# Designing an antibody Fv against a Streptomyces S1 motif protein

The target is an S1 motif domain-containing protein from Streptomyces, and the sequence used here may be one domain of it.

Target sequence: MTTEQSWEGAKRTYPLGSVAQGRVKDRFPYGVFLELDDAPGVNGFLDLVSYNPDGTLNDPEIPPVPLPQVGDRVEGVVADHVDRDRQIRIRVGPPFWES

The binder is an antibody Fv, with its VH and VL chains each numbered sequentially.

Starting design: VH: EVQLVQSGAEVKKPGSSVKVSCKASGGTFSNYNFSWVRQAPGQGLEWMGGIIRFLDAINYAQKFQGRVTITADESTSTAYMELSSLRSEDTAVYYCARGDENGGLWFESWGQGTLVTVSS VL: NFMLTQPHSVSESPGKTVTISCTRSSGSIGSNSVYWYQQRPGSAPTTVIYRNDKRPSGVPDRFSGSIDSSSNSASLTISGLKTEDEADYYCQSTADTDPALVFGGGTKLTVL

Here is the predicted structure of the unmutated complex.
């Protein structure tokens, strides 16, 4: 199966708005890469501004919740399919602009 | 397999600038981070800065902020690093390095290195 | 930010096992992945371990990586040492808040 075939399959497995579960495989200041349970070999990505488990990200008086660490389990909602990066983008909690 | 081919060695005078190129064989820059890492004689590896594709941004190590400029030409799959106001302490081998297709800040591939000698 | 501290040098005989440590000065070693590079004399670095314990294609399985939370360190272990393993070894991680890299100081491995 080619990289592009795996990517197209992952988009069908994880439609926008669906729930995705995975484990953090790599962590950087701008976000974490996830190994998704139902699309091995395709990256999930949870960026810094999409990690809002307490709904407080838009409140400048409350420090942001730290990103999950390598090995942590994550559950979120599929927010985007980014073809350029072949990434399933995940959001945890409400969008920061809705709080 | 990608190969990173760098421009040749340079001898420079203090106060001048140097621009080193790094061409990716296979012709693609998409989804990859590129970094510049230098190594003075007998010293360890020192990160200078890099292109972070996820952020569509270039980030520089604080030590080099204001003296280093990193650019890329996607049409030629070539990254560039320019270091200005050269000093003798800048004598080093300069490496380019490419990340993986996932967008992480680590190096899957390294260029052969470019020796820059700064002498009066 | 944090530092990664490695021993300056280690040595061991062919056929034996060596472990190179990489100790993180602040915060948890487990927060971000650790990567290991090998640099033979006169050559560019090459990657021998990524994401703590994984080997790129072509790297022998006698190279292994591990994380130890109790000592707040990562380790590169090379078993069955060969003379071609004589090289400098660098650990690397990513800073916590700035997208910048953190290298260890490097360890010279001598195979006697």
């Amino acid at each position: 199966m080619t990289t592009e075939q795996s990517w197209e399959g992952a988009k069908r497995t994880y439609p926008l708005g669906s729930v995705a579960q995975g484990r953090v495989k790599d962590r950087f200041p701008y976000g974490v890469f996830l190994e998704l349970d139902d699309a091995p070999g395709v990256n999930g990505f949870l960026d810094l501004v999409s990690y809002n488990p307490d709904g407080t990200l838009n409140d400048p008086e409350i420090p942001p919740v730290p990103l999950p660490q390598v090995g942590d389990r994550v559950e979120g909602v599929v927010a985007d399919h980014v073809d350029r990066d072949r990434q399933i983008r995940i959001r945890v909690g409400p969008p920061f602009w809705e709080s | 397999e990608v190969q990173l081919v760098q421009s040749g060695a340079e001898v420079k005078k203090p106060g001048s600038s140097v621009k080193v190129s790094c061409k990716a064989s296979g012709g693609t820059f998409s989804n990859y981070n590129f970094s510049w890492v230098r190594q003075a004689p007998g010293q360890g590896l020192e990160w200078m800065g890099g292109i972070i594709r996820f952020l569509d941004a270039i980030n520089y190590a604080q030590k080099f902020q204001g003296r280093v400029t990193i650019t890329a030409d996607e049409s030629t799959s070539t990254a560039y690093m320019e270091l200005s106001s050269l000093r003798s302490e800048d004598t080093a081998v300069y490496y380019c390095a490419r990340g993986d297709e996932n967008g992480g800040l680590w190096f899957e591939s390294w260029g052969q290195g470019t020796l820059v000698t700064v002498s009066s | 930010n944090f530092m990664l501290t490695q021993p300056h040098s280690v040595s061991e005989s062919p056929g034996k096992t060596v472990t190179i440590s990489c100790t993180r000065s602040s915060g948890s070693i487990g927060s971000n992945s650790v990567y290991w590079y090998q640099q033979r004399p006169g050559s560019a670095p090459t990657t021998v371990i990524y994401r703590n314990d994984k080997r790129p294609s072509g790297v022998p399985d006698r190279f292994s990586g591990s994380i130890d939370s109790s000592s707040n360190s990562a380790s590169l272990t090379i078993s069955g040492l060969k003379t071609e393993d004589e090289a400098d070894y660098y650990c690397q991680s990513t800073a916590d808040t700035d997208p910048a890299l953190v290298f260890g100081g490097g360890t010279k491995l001598t195979v006697l």

The site on the target includes an aromatic patch made of F28, F33 and F45 on strands and Y30 on a loop. Polar target residues lie around it: K25, D26, R27 and Q69 face VL, while N43, R84, D85 and R86 lie toward VH.

All structures and binding effects here come from computation, not from measurement. Each mutant is made from the best design so far and compared with it. Binder residues carry a VH or VL label, and unlabelled residues belong to the target.

## CDR-H1 and the CDR3 loops

What do N to D at VH position 33 and N to P at VH position 102 do to binding?

Result: They weaken predicted binding, and the starting design stays. Beforehand, VH N33 in CDR-H1 only grazes Y30, while VH N102 in CDR-H3 rests against N43 and hydrogen bonds to it. The mutant cannot be placed reliably on the target. Proline lacks the amide side chain and restricts the backbone, which may matter, but the new negative charge could also contribute.

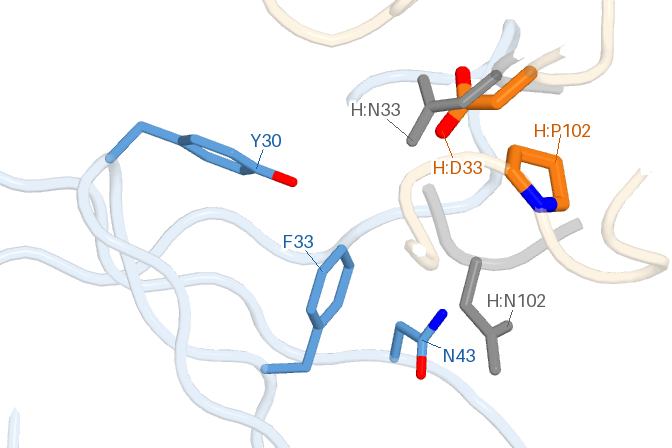
N to P at VH position 102 and N to D at VH position 33 are shown near Y30, F33 and N43, with old side chains gray, new ones orange and target residues blue. Each close-up shows one of several predicted models, with close polar atoms joined by dashes; a bond that most other predictions lack is treated as absent in the text.

Is the effect of N to R at VH position 31 on affinity positive, negative, or null?

Result: About null, as predicted, and the mutation is not kept. Both asparagine and arginine at this CDR-H1 position hydrogen bond to the backbone of R84. Arginine also brings a positive charge close to R86, apparently at little net cost.

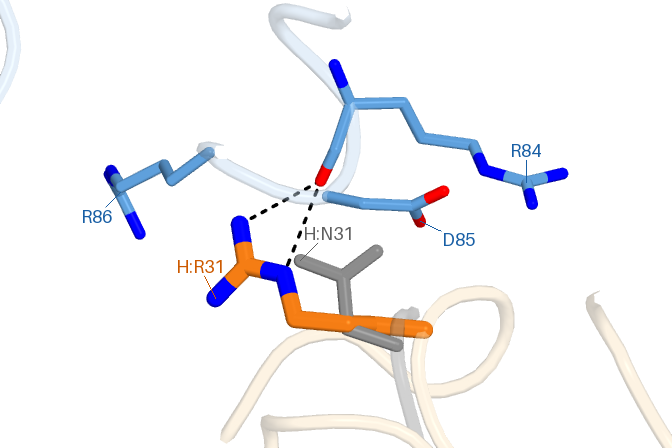
N to R at VH position 31 is shown beside R84, D85 and R86.

Should N to R at VH position 31 together with T to Y at VL position 94 be avoided?

Result: No, the pair boosts predicted binding, and both mutations are carried forward. In CDR-L3, VL T94 lies against F28 and P29, whereas the tyrosine contacts F28 alone. VH R31 keeps the bond to the R84 backbone and now leans on R86 despite their like charges. Elsewhere, VH F54 trades Y30, D47 and R89 for F33, D85 and Q87. Because the arginine alone changes little, the tyrosine probably drives the gain, perhaps through ring-to-ring packing and a resettled interface.

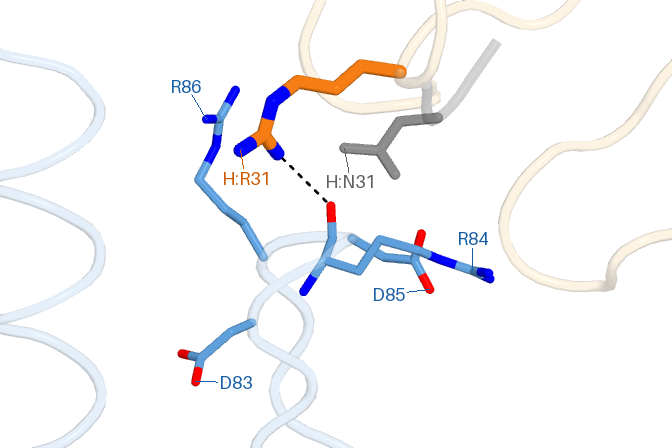
N to R at VH position 31 is shown with D83, R84, D85 and R86.

## The aromatic patch and its polar rim

What happens to binding with L to V at VH position 55 and S to R at VL position 31?

Result: Predicted binding weakens greatly, and neither mutation is kept. In the best design so far, VH L55 in CDR-H2 covers F28 and Y30, and VL S31 in CDR-L1 hydrogen bonds to Q69. The mutant has no dependable modelled complex. Valine may be too short to reach the rings, or arginine too large for the serine's place.

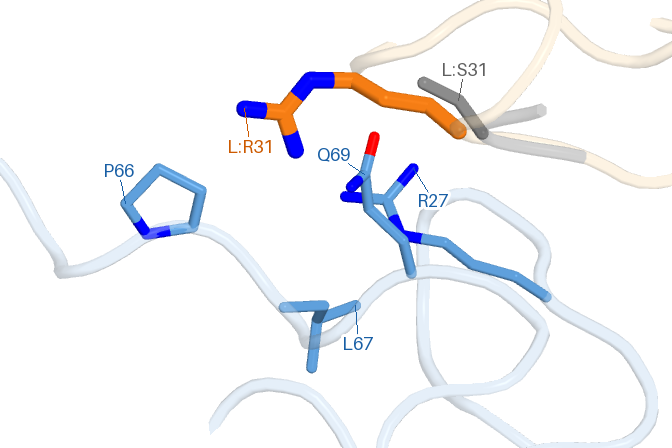
S to R at VL position 31 is shown near R27, P66, L67 and Q69.

Is the combined effect of R to G at VL position 51 and D to G at VL position 96 positive, negative, or null?

Result: Strongly negative for computed affinity, so both are dropped. VL R51 in CDR-L2 lies against K25 and D26, although it shares the lysine's charge. VL D96 in CDR-L3 only brushes R27 and P29. How the mutant would sit is uncertain, but glycines remove side-chain contacts and may loosen both loops, outweighing any relief from charge repulsion.

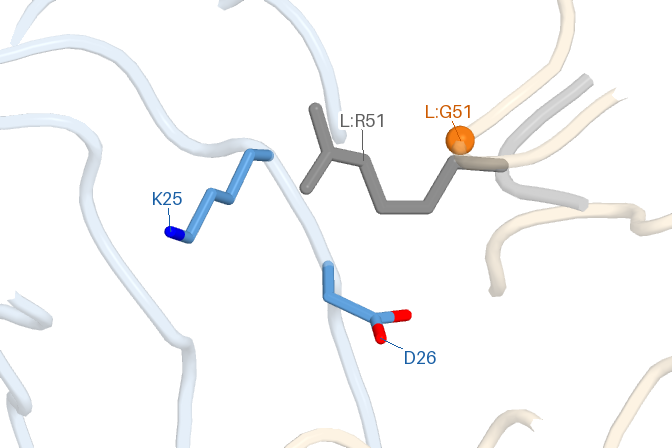
R to G at VL position 51 is shown next to K25 and D26.

Should N to L at VH position 102 with S to H at VL position 31 be avoided?

Result: Yes, predicted binding drops sharply. In the best design so far, VH N102 hydrogen bonds to R86 and, through its backbone, to N43, while VL S31 bonds to Q69. No trustworthy arrangement emerges for the mutant. Leucine's side chain cannot hydrogen bond and histidine needs more room than serine, so either could be responsible.

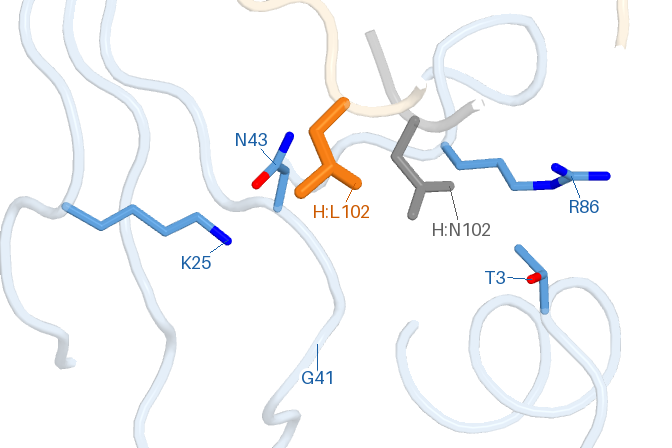
N to L at VH position 102 is shown with T3, N43 and R86 among its neighbours.

What do F to Y at VH position 54 and L to Y at VH position 105 do to binding?

Result: They severely weaken predicted binding and are discarded. VH F54 in CDR-H2 nestles among F28, F33, F45, D85 and Q87, and VH L105 in CDR-H3 meets D26, F28 and F33. The mutant's placement is unresolved. Both mutations bring a hydroxyl to a largely nonpolar patch, where it may lack space or a bonding partner.

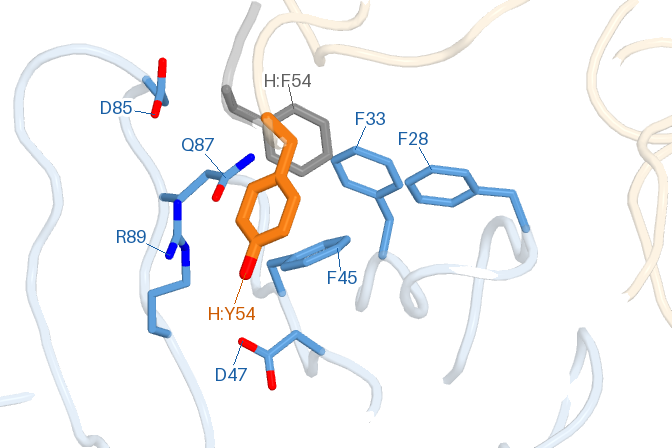
F to Y at VH position 54 is shown near F28, F33, F45, D85 and Q87, with the mutant laid onto the earlier design's pose.

## CDR-H2 and the VL loops

Is the effect of I to W at VH position 52 on affinity positive, negative, or null?

Result: Positive, with a large predicted gain, making this the best design so far. Isoleucine at this CDR-H2 position touches F28, while tryptophan spans both F28 and Y30. VH A57 also comes against Y30, though VH E101 loses a hydrogen bond to T3. The broad indole ring probably suits this spot because it covers more of the aromatic surface.

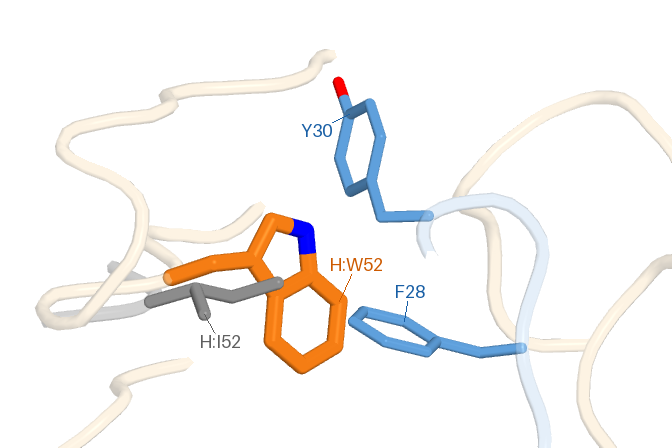
I to W at VH position 52 is shown with F28 and Y30.

Should S to T at VL position 33 be avoided?

Result: Yes, predicted binding falls steeply, so serine stays. Threonine at this CDR-L1 position keeps the hydrogen bond to D26 and adds packing against it, and VL P99 gains contact with F28. However, VH W52 and VH A57 lose Y30, and VH F54 loses Q87. The local contacts do not explain the drop. The branched side chain may nudge the Fv enough to disturb packing farther away.

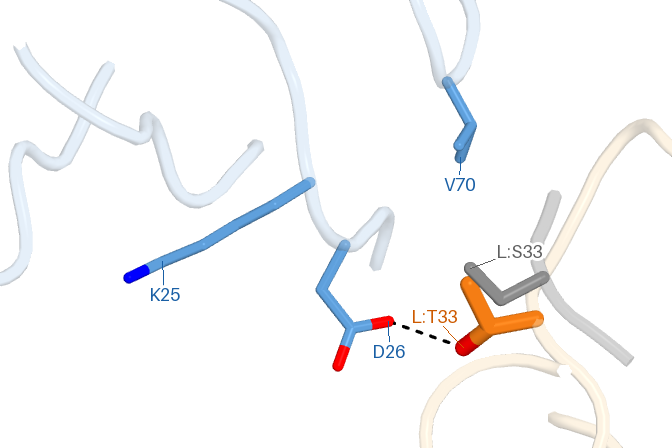
S to T at VL position 33 is shown beside K25, D26 and V70.

What do S to D at VL position 33 and D to M at VL position 96 do to binding?

Result: They are predicted to weaken it greatly, and neither is kept. In the best design so far, VL S33 hydrogen bonds to D26 and VL D96 forms a salt bridge with R27. The mutant gives no reliable structure of the complex. Aspartate could repel D26, and methionine cannot form the salt bridge, but their effects are not separated.

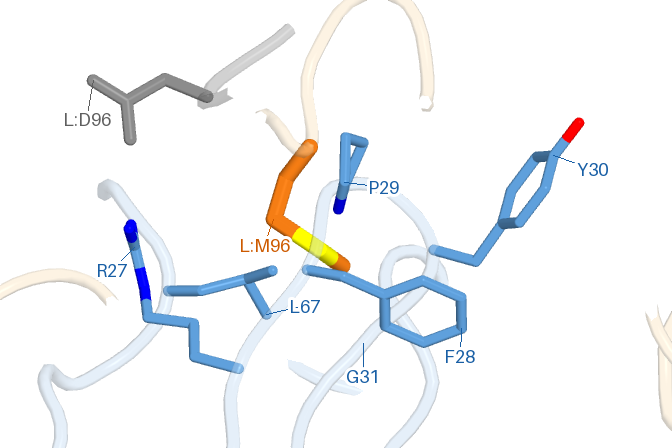
D to M at VL position 96 is shown near R27, F28, P29 and Y30, with the mutant laid onto the earlier design's pose.

Is the effect of Y to I at VL position 94 on affinity positive, negative, or null?

Result: Negative, with a large computed loss, so tyrosine remains. VL Y94 rests on F28, whereas the isoleucine mutant cannot be positioned with confidence. Isoleucine is hydrophobic but, like the original threonine, branches near the backbone and has no ring. This suggests that F28 favors a flat aromatic partner here.

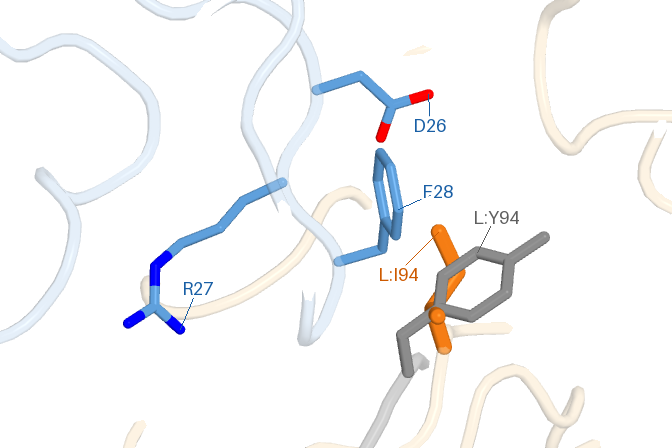
Y to I at VL position 94 is shown with D26, R27 and F28.

Should F to Y at VH position 54 be avoided when made alone?

Result: Yes, modelled binding drops a long way. Phenylalanine fits against F28, F33, F45, D85 and Q87, with a backbone hydrogen bond to R84. Tyrosine merely skims F33, D85 and Q87, and new hydrogen bonds from VH E101 to T3 and R86 do not compensate. The hydroxyl seems to keep the ring from seating. This could also explain the earlier pairing with tyrosine at VH position 105, whose own effect remains unknown.

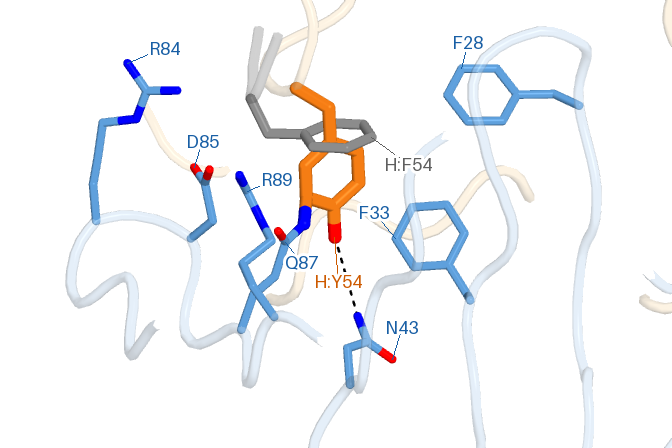
F to Y at VH position 54 is shown among F28, F33, R84, D85 and Q87.

## CDR-L1 and the VH loops

What do R to N at VH position 31 and S to N at VL position 33 do to binding?

Result: They strengthen predicted binding, and both are carried forward. VL N33 keeps the hydrogen bond to D26, adds another to the K25 backbone and touches V70. The restored VH N31 has only glancing contact with R84, giving up the arginine's backbone bond there along with its packing and like charge beside R86. The added VL contacts are a plausible source of the gain, since the VH exchange is neutral in the starting design, but neither mutation is tested alone here.

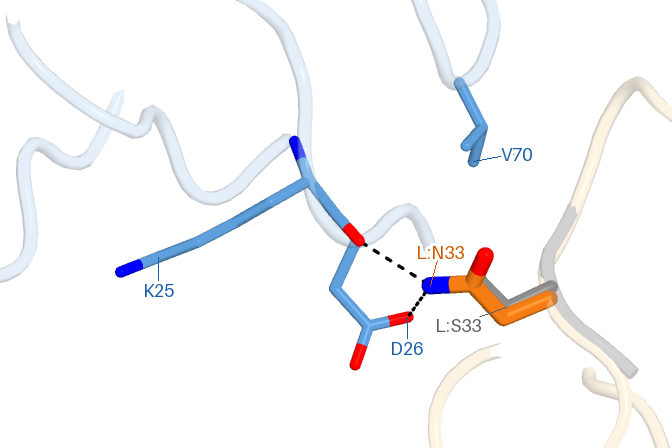
S to N at VL position 33 is shown beside K25, D26 and V70.

Is the combined effect of N to V at VH position 59 and Y to N at VL position 35 positive, negative, or null?

Result: Strongly negative for predicted affinity, and the pair is dropped. VH N59 in CDR-H2 lies against Y30 and hydrogen bonds to it, while VL Y35 in CDR-L1 bonds to D26. Neither replacement keeps a consistent contact with the target. VL R51 gains a salt bridge with D26, but VH W52 loses F28 and VH F54 loses D85 and Q87. The original polar contacts may help hold the aromatic residues in place.

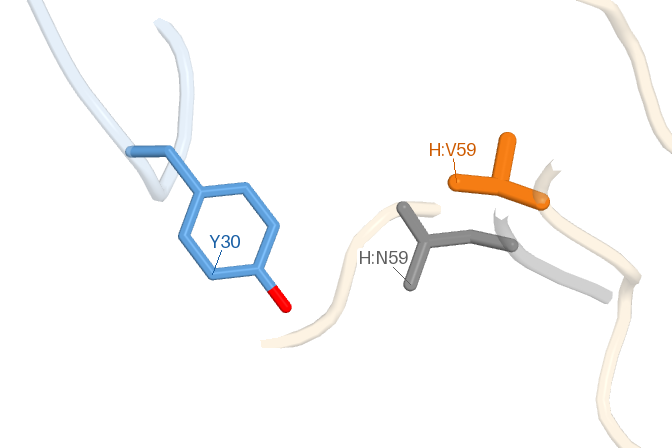
N to V at VH position 59 is shown next to Y30.

Should L to A at VH position 105 with N to Y at VL position 32 be avoided?

Result: Yes, binding is expected to drop heavily. VH A105 makes a backbone hydrogen bond to D26 but gives up leucine's packing against D26, F28 and F33. In CDR-L1, VL Y32 replaces a hydrogen bond to R27 with packing against R27 and F28. VH F54 also loses D85 and Q87, and VH L55 loses F28. A gap left by alanine, crowding by tyrosine, or both may be the cause.

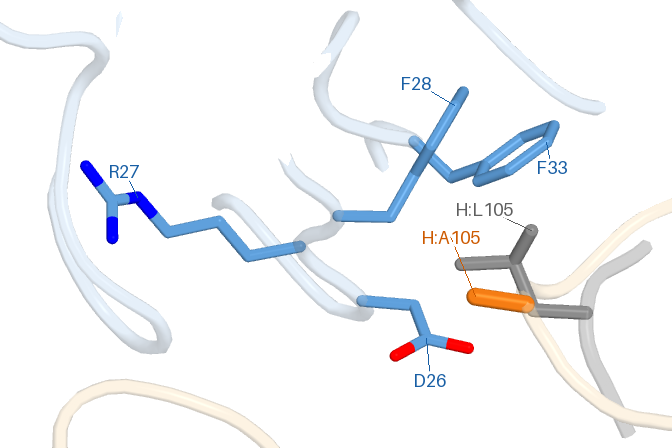
L to A at VH position 105 is shown with D26, R27, F28 and F33.

## The whole interface

The best design overall is predicted to bind far better than the start. It carries I to W at VH position 52, S to N at VL position 33 and T to Y at VL position 94.

Final design: VH: EVQLVQSGAEVKKPGSSVKVSCKASGGTFSNYNFSWVRQAPGQGLEWMGGIWRFLDAINYAQKFQGRVTITADESTSTAYMELSSLRSEDTAVYYCARGDENGGLWFESWGQGTLVTVSS VL: NFMLTQPHSVSESPGKTVTISCTRSSGSIGSNNVYWYQQRPGSAPTTVIYRNDKRPSGVPDRFSGSIDSSSNSASLTISGLKTEDEADYYCQSYADTDPALVFGGGTKLTVL

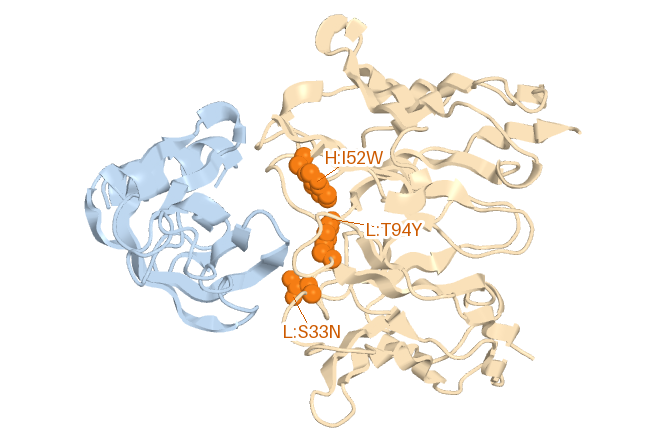
The final complex is shown with the target pale blue, the binder pale orange and the side chains that differ from the start as orange spheres.

The predictions favor broad, mostly nonpolar coverage of the target's aromatic patch: tryptophan at VH position 52 across F28 and Y30, phenylalanine at VH position 54 against F28, F33 and F45, and tyrosine at VL position 94 on F28. VH L55 and VH L105 complete that surface.

Around the patch, they favor matched polar partners: VL N33 and VL Y35 for D26, VL N32 and VL D96 for R27, VL S31 for Q69, VH N59 for Y30, and VH N102 for N43 and R86. VL R51 adds packing against K25 and D26. Support for these residues and the leucines is less direct, because it comes from paired mutations.

The clearest things to avoid are tyrosine at VH position 54, isoleucine at VL position 94 and threonine at VL position 33. Pairs that put glycine or proline in contacting loops, shorten the leucines or place an acid beside D26 are also predicted to bind worse. An added contact at the rim appears worthwhile only when the packing over the aromatic patch survives.